Student: The target is a PA3611 family quorum-sensing-regulated virulence factor from Pseudomonadaceae: MHRWLLMLAPALVAAPLQAQSLKDFELRQTLEQVARQSSEGTPRAINENLLDRGYTVEGDELINHIDVQPRHAAKMRDNPALVREQLTRSVCSNQSYRQLLARGATLRYDFKEYESNRPITSERFETADCTGE

The starting nanobody, numbered sequentially, is: EVQLLESGGGEVQPGGSLRLSCAASGFTVGDSYMHWYRQAPGKQREWVSTIDRDGSTYYAESVKGRFTISRDNAKNTLYLQMSSLRAEDTAVYYCARAAGEFSIIHVWGQGTLVTVKP

Tutor: All structures and changes in binding here are computed predictions, unconfirmed by measurement.

Student: What do the binder substitutions Y58H and A99T do?

Tutor: Y58, in CDR2, rests against target E48, and A99, in CDR3, against target Q86 and R89. Predicted affinity decreases. No reliable pose emerges, so the cause is unclear.

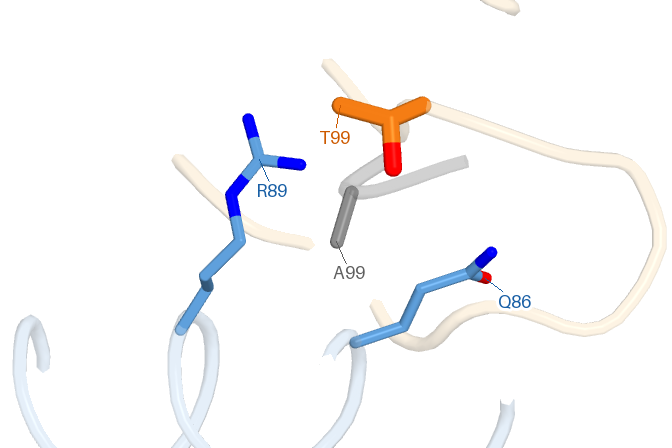
A99T overlaid on the earlier pose near target Q86 and R89, with the old side chain gray, the new orange and target residues blue. Here and below, any dashes link polar atoms that lie close in one sampled model; the text counts only contacts that most of the models share.

Student: What about Y58T with F102Q?

Tutor: Y58 meets target E48, while F102 nestles among target H72, K75, M76, L82, V83 and Q86. The pair is expected to reduce affinity. The pose is uncertain, but glutamine probably suits that partly hydrophobic patch poorly.

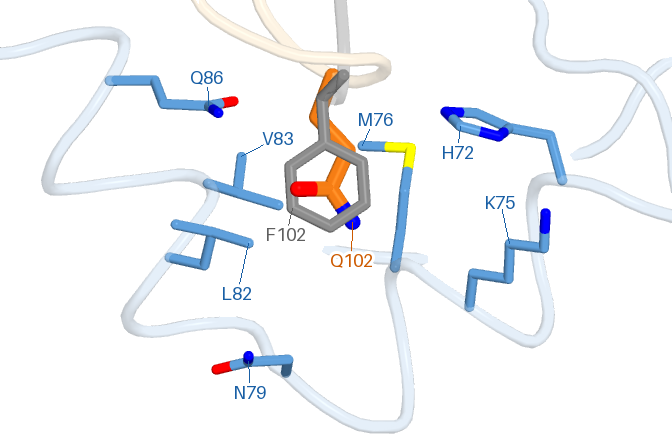
F102Q among target H72, M76, L82 and V83.

Student: And Y58S with F102K?

Tutor: Replacing the same two rings is again predicted to impair binding. The new contacts are unresolved, though burying lysine's charge could be costly.

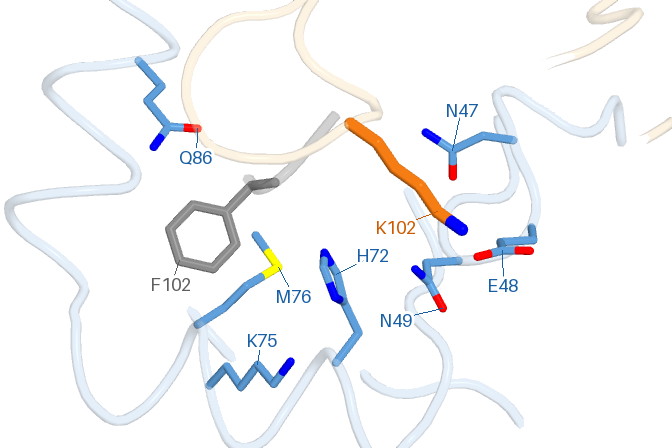
F102K overlaid on the earlier pose near target H72, K75 and M76.

Student: How do R97Q and I104S fare?

Tutor: R97 has no steady target contact; I104 leans on target Q86 and L87. The variant is inferior by the score. Its placement is unsettled, but serine may give up useful hydrophobic contact.

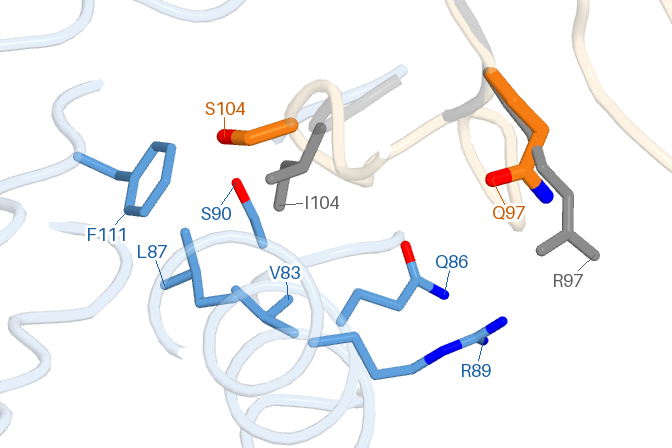
I104S and R97Q overlaid on the earlier pose, with target Q86, L87 and S90.

Student: Suppose we take Y58K and I104R.

Tutor: These alter the side chains touching target E48 and L87, and predicted affinity decreases. There is no trustworthy pose, though arginine seems a poor partner for leucine.

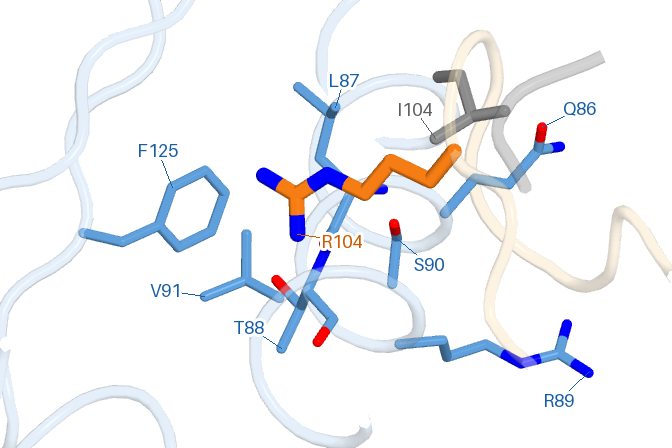
I104R overlaid on the earlier pose near target Q86, L87 and S90.

Student: What happens with A99E and F102Y?

Tutor: A99 touches target Q86 and R89, and F102 occupies the helical patch around M76. The pair is predicted to be tolerated, with no clear change, so the start remains the incumbent. Y102 hydrogen-bonds to target K75's backbone and binder E101 gains a salt bridge with K75, but E99 only grazes R89 and binder H106 loses its contacts. Gains and losses may cancel.

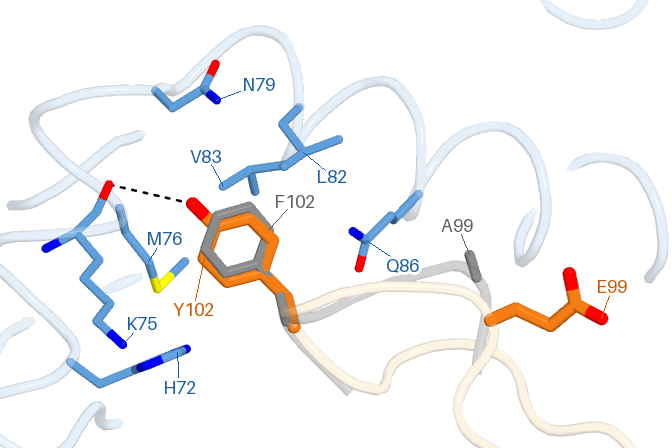
F102Y and A99E, with target K75, M76 and Q86.

Student: What about S103A and I105V?

Tutor: S103 hydrogen-bonds to target N47, and I105's backbone to target S90. Predicted affinity increases, making this the incumbent. A103 only brushes target Q86 and S90, and V105 has no steady contact. However, binder E101 pairs with target K75 and binder I104 reaches target Y109, so the loop may settle better. Neither substitution can be credited alone.

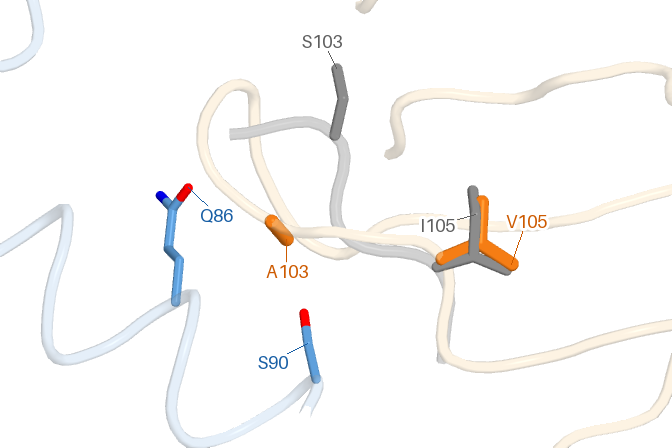
S103A and I105V near target Q86 and S90, with the old binder overlaid on the new pose.

Student: On that background, what do T50S and G100K do?

Tutor: T50 hydrogen-bonds to target E48, and G100 skims target Q86. The round is predicted to be severely damaging. No dependable pose results; perhaps the loop needs glycine's smallness or flexibility.

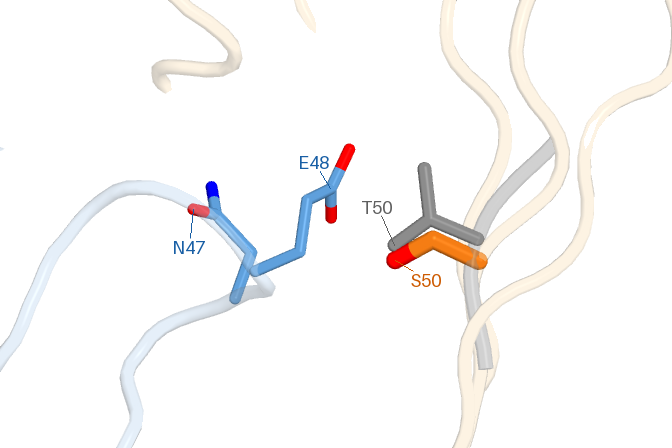
T50S beside target N47 and E48.

Student: And A99S with F102W?

Tutor: A99 now touches target R89, and F102's patch includes target N79. These substitutions are expected to reduce affinity. S99 hydrogen-bonds to target Q86's backbone and W102 to target H72, but the N79 contact and binder T50's bond to E48 disappear. The larger ring may fit less well.

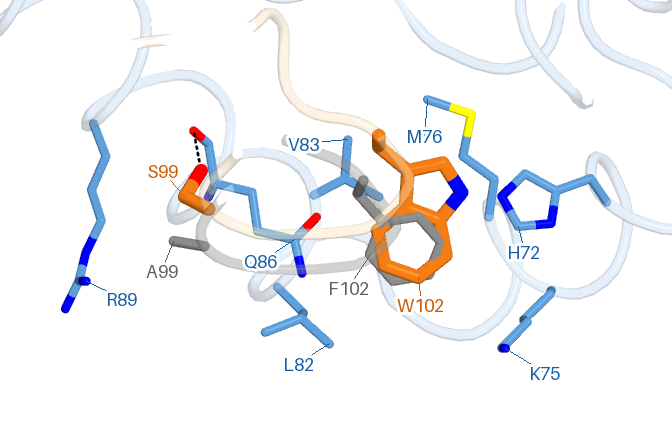
F102W and A99S, with target H72, M76, Q86 and R89.

Student: How about G100E with A103S?

Tutor: Both old residues lightly touch target Q86, and A103 also S90. Predicted affinity decreases sharply, and the pose is undetermined. Oppositely charged replacements for G100 both accompany large losses, suggesting glycine matters, though neither comes alone.

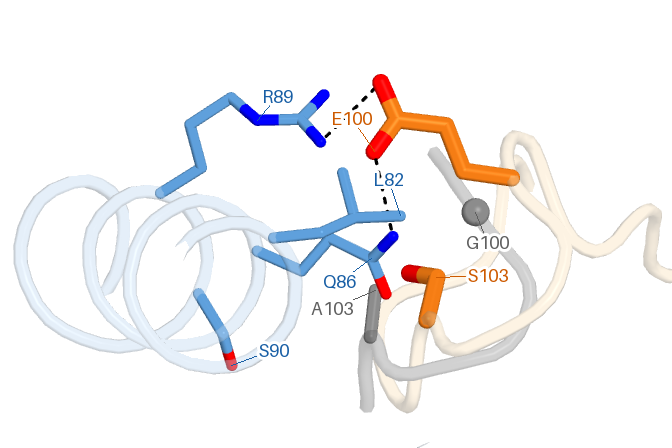
G100E and A103S near target L82, Q86, R89 and S90.

Student: What do T50D and E101D give?

Tutor: T50 bonds to target E48, while E101 contacts target H72 and Q86 and forms the K75 salt bridge. The result is inferior by the score. The geometry is unreliable, but D50 might repel E48, and the shorter D101 might miss K75.

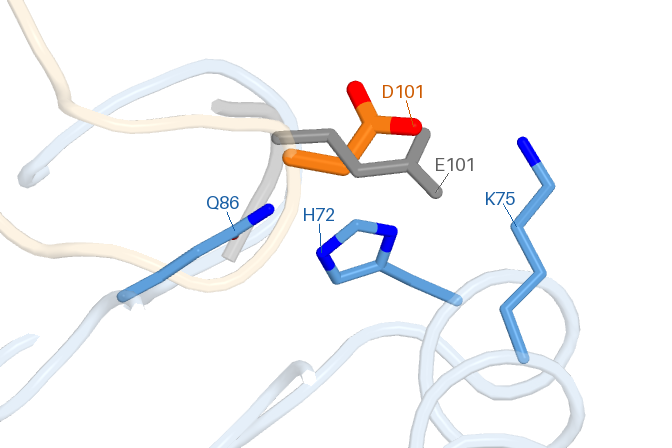
E101D near target H72, K75 and Q86.

Student: And A99H with H106D?

Tutor: A99 rests on target R89, and H106 hardly reaches target S90. This pair is expected to enhance affinity greatly and joins the incumbent. H99 lies against target Q86 and R89 and hydrogen-bonds to Q86's backbone, while D106 grazes target S93. S99 also makes that bond, so histidine's broader packing, or the charge change at 106, may matter more.

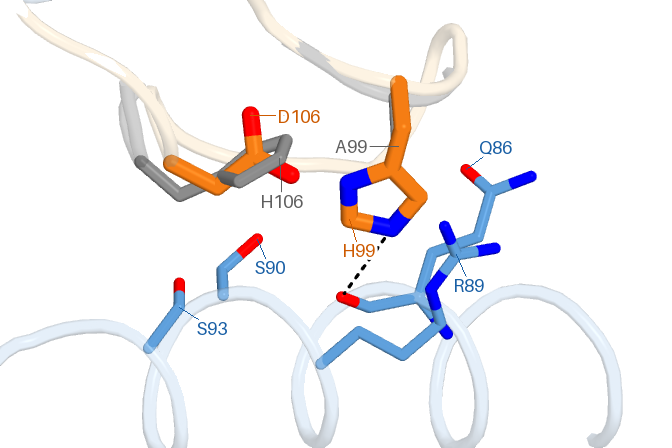
A99H and H106D near target Q86, R89, S90 and S93.

Student: From there, what about Y58S and F102Y?

Tutor: Y58 still touches target E48, and F102 the M76 patch. The pair is predicted to impair binding badly. S58 keeps touching E48, but Y102 loses target K75 and N79. Binder Q44, in the framework, releases target Q37 and R44, and binder T50 loses its E48 bond, suggesting a wider disturbance.

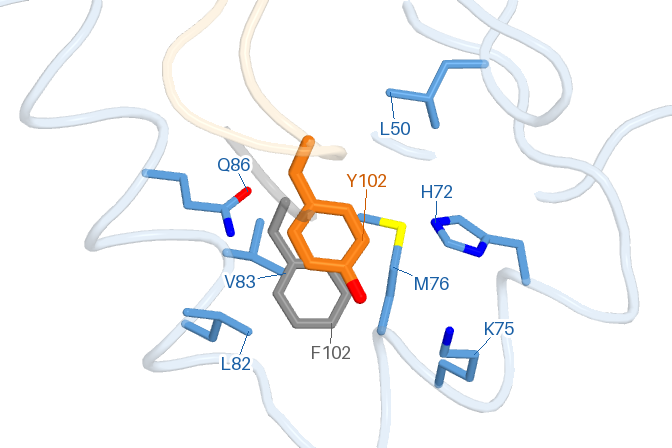
F102Y among target H72, K75, M76 and V83.

Student: What if F102Y comes with I104K?

Tutor: Alongside F102's patch, I104 contacts target L87 and Y109, its backbone bonding to S90. Predicted affinity decreases steeply. The binder shifts, with K104 forming a salt bridge to target D52 and hydrogen bonds to Y55 and N64. These apparently cannot repay the lost hydrophobic packing and binder Q44 contacts.

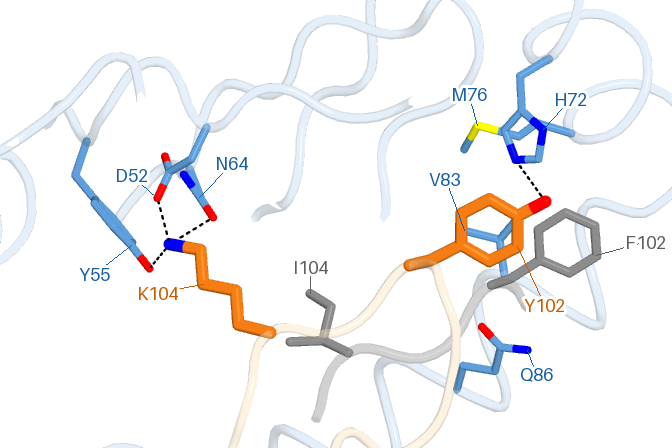
F102Y and I104K, with target D52, Y55, N64 and H72.

Student: How do Y58S and A98S compare with the incumbent?

Tutor: Y58 sits against target E48; A98 has no steady target partner. The variant is far inferior by the score. S58 still meets E48 and S98 stays unengaged, but binder Q44's contacts and T50's hydrogen bond vanish again. Tyrosine's bulk may support this side of the interface.

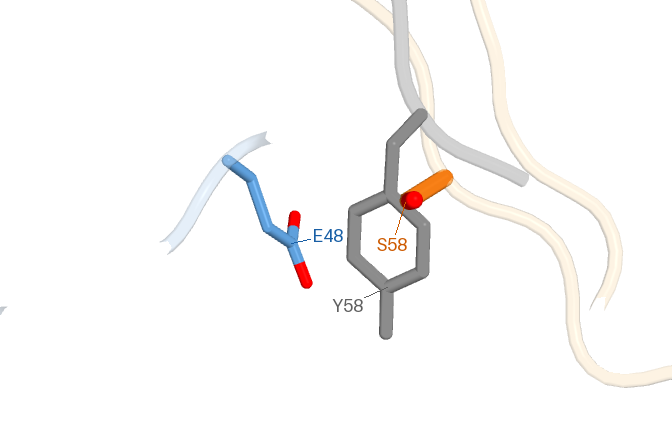
Y58S beside target E48.

Student: And V29F with I104K?

Tutor: V29, in CDR1, makes no lasting target contact, whereas I104 meets target L87 and Y109. The round is predicted to be very damaging. F29 gains no contact, while K104 again turns to target D52 and binder Q44 disengages. That repetition points to lysine as the likelier cause.

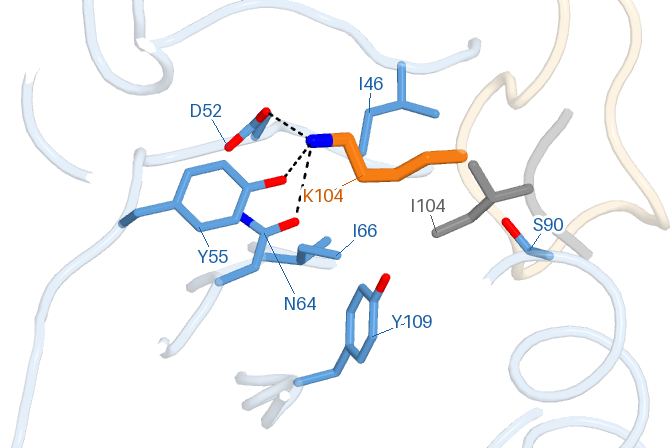
I104K near target I46, D52, Y55, N64 and Y109.

Student: What about A98S with F102Y?

Tutor: A98 lacks a steady contact, and F102 fills the target's M76 patch. The pair is expected to reduce affinity substantially. Y102 hydrogen-bonds to target H72 but loses K75, N79 and L82, and the shifted pose brings binder R53 near the like-charged target R89. The hydroxyl may disturb this incumbent's fit, although it is tolerated alongside A99E in the starting design.

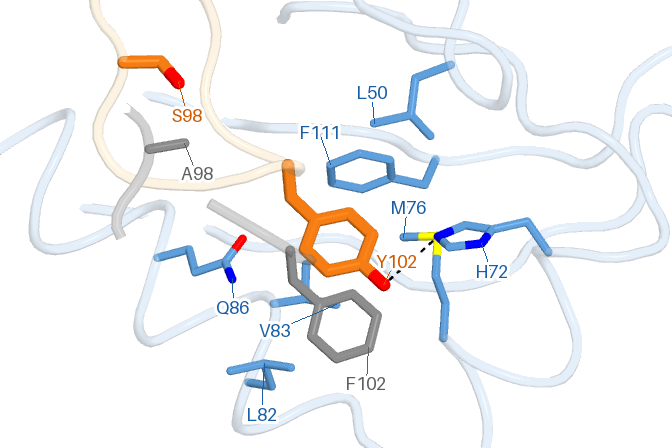
F102Y and A98S, with target H72, M76, V83 and Q86.

Student: Which design comes out best overall?

Tutor: The one carrying A99H, S103A, I105V and H106D. It is far superior to the start by the score, with moderate confidence in its modelled interface: EVQLLESGGGEVQPGGSLRLSCAASGFTVGDSYMHWYRQAPGKQREWVSTIDRDGSTYYAESVKGRFTISRDNAKNTLYLQMSSLRAEDTAVYYCARAHGEFAIVDVWGQGTLVTVKP

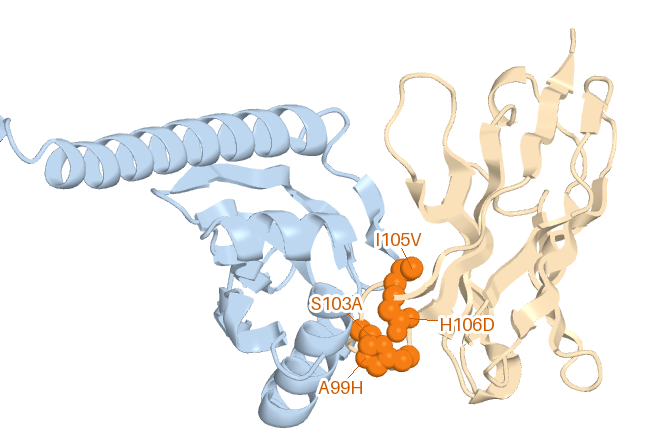
The final complex, with the target pale blue, the binder pale orange and side chains differing from the start as orange spheres.

Student: So what does this target want from a binder?

Tutor: The predictions favor two hydrophobic anchors in CDR3: phenylalanine at 102 against target M76, L82 and V83, and isoleucine at 104 against target L87 and Y109. Around them, the loop's backbone hydrogen-bonds to target Q86 and S90. They also favor H99, lying on target Q86 and R89, together with D106, and small A103 together with V105, each supported only as a pair.

Elsewhere, binder Y37, Q44 and W47 hold the target's R44 to N47 strand, while T50's hydroxyl and Y58's ring meet target E48. The predictions favor preserving these and G100, and avoiding polar or charged replacements for the anchors. Extra hydrogen bonds or salt bridges are not expected to help when they come at the cost of that arrangement.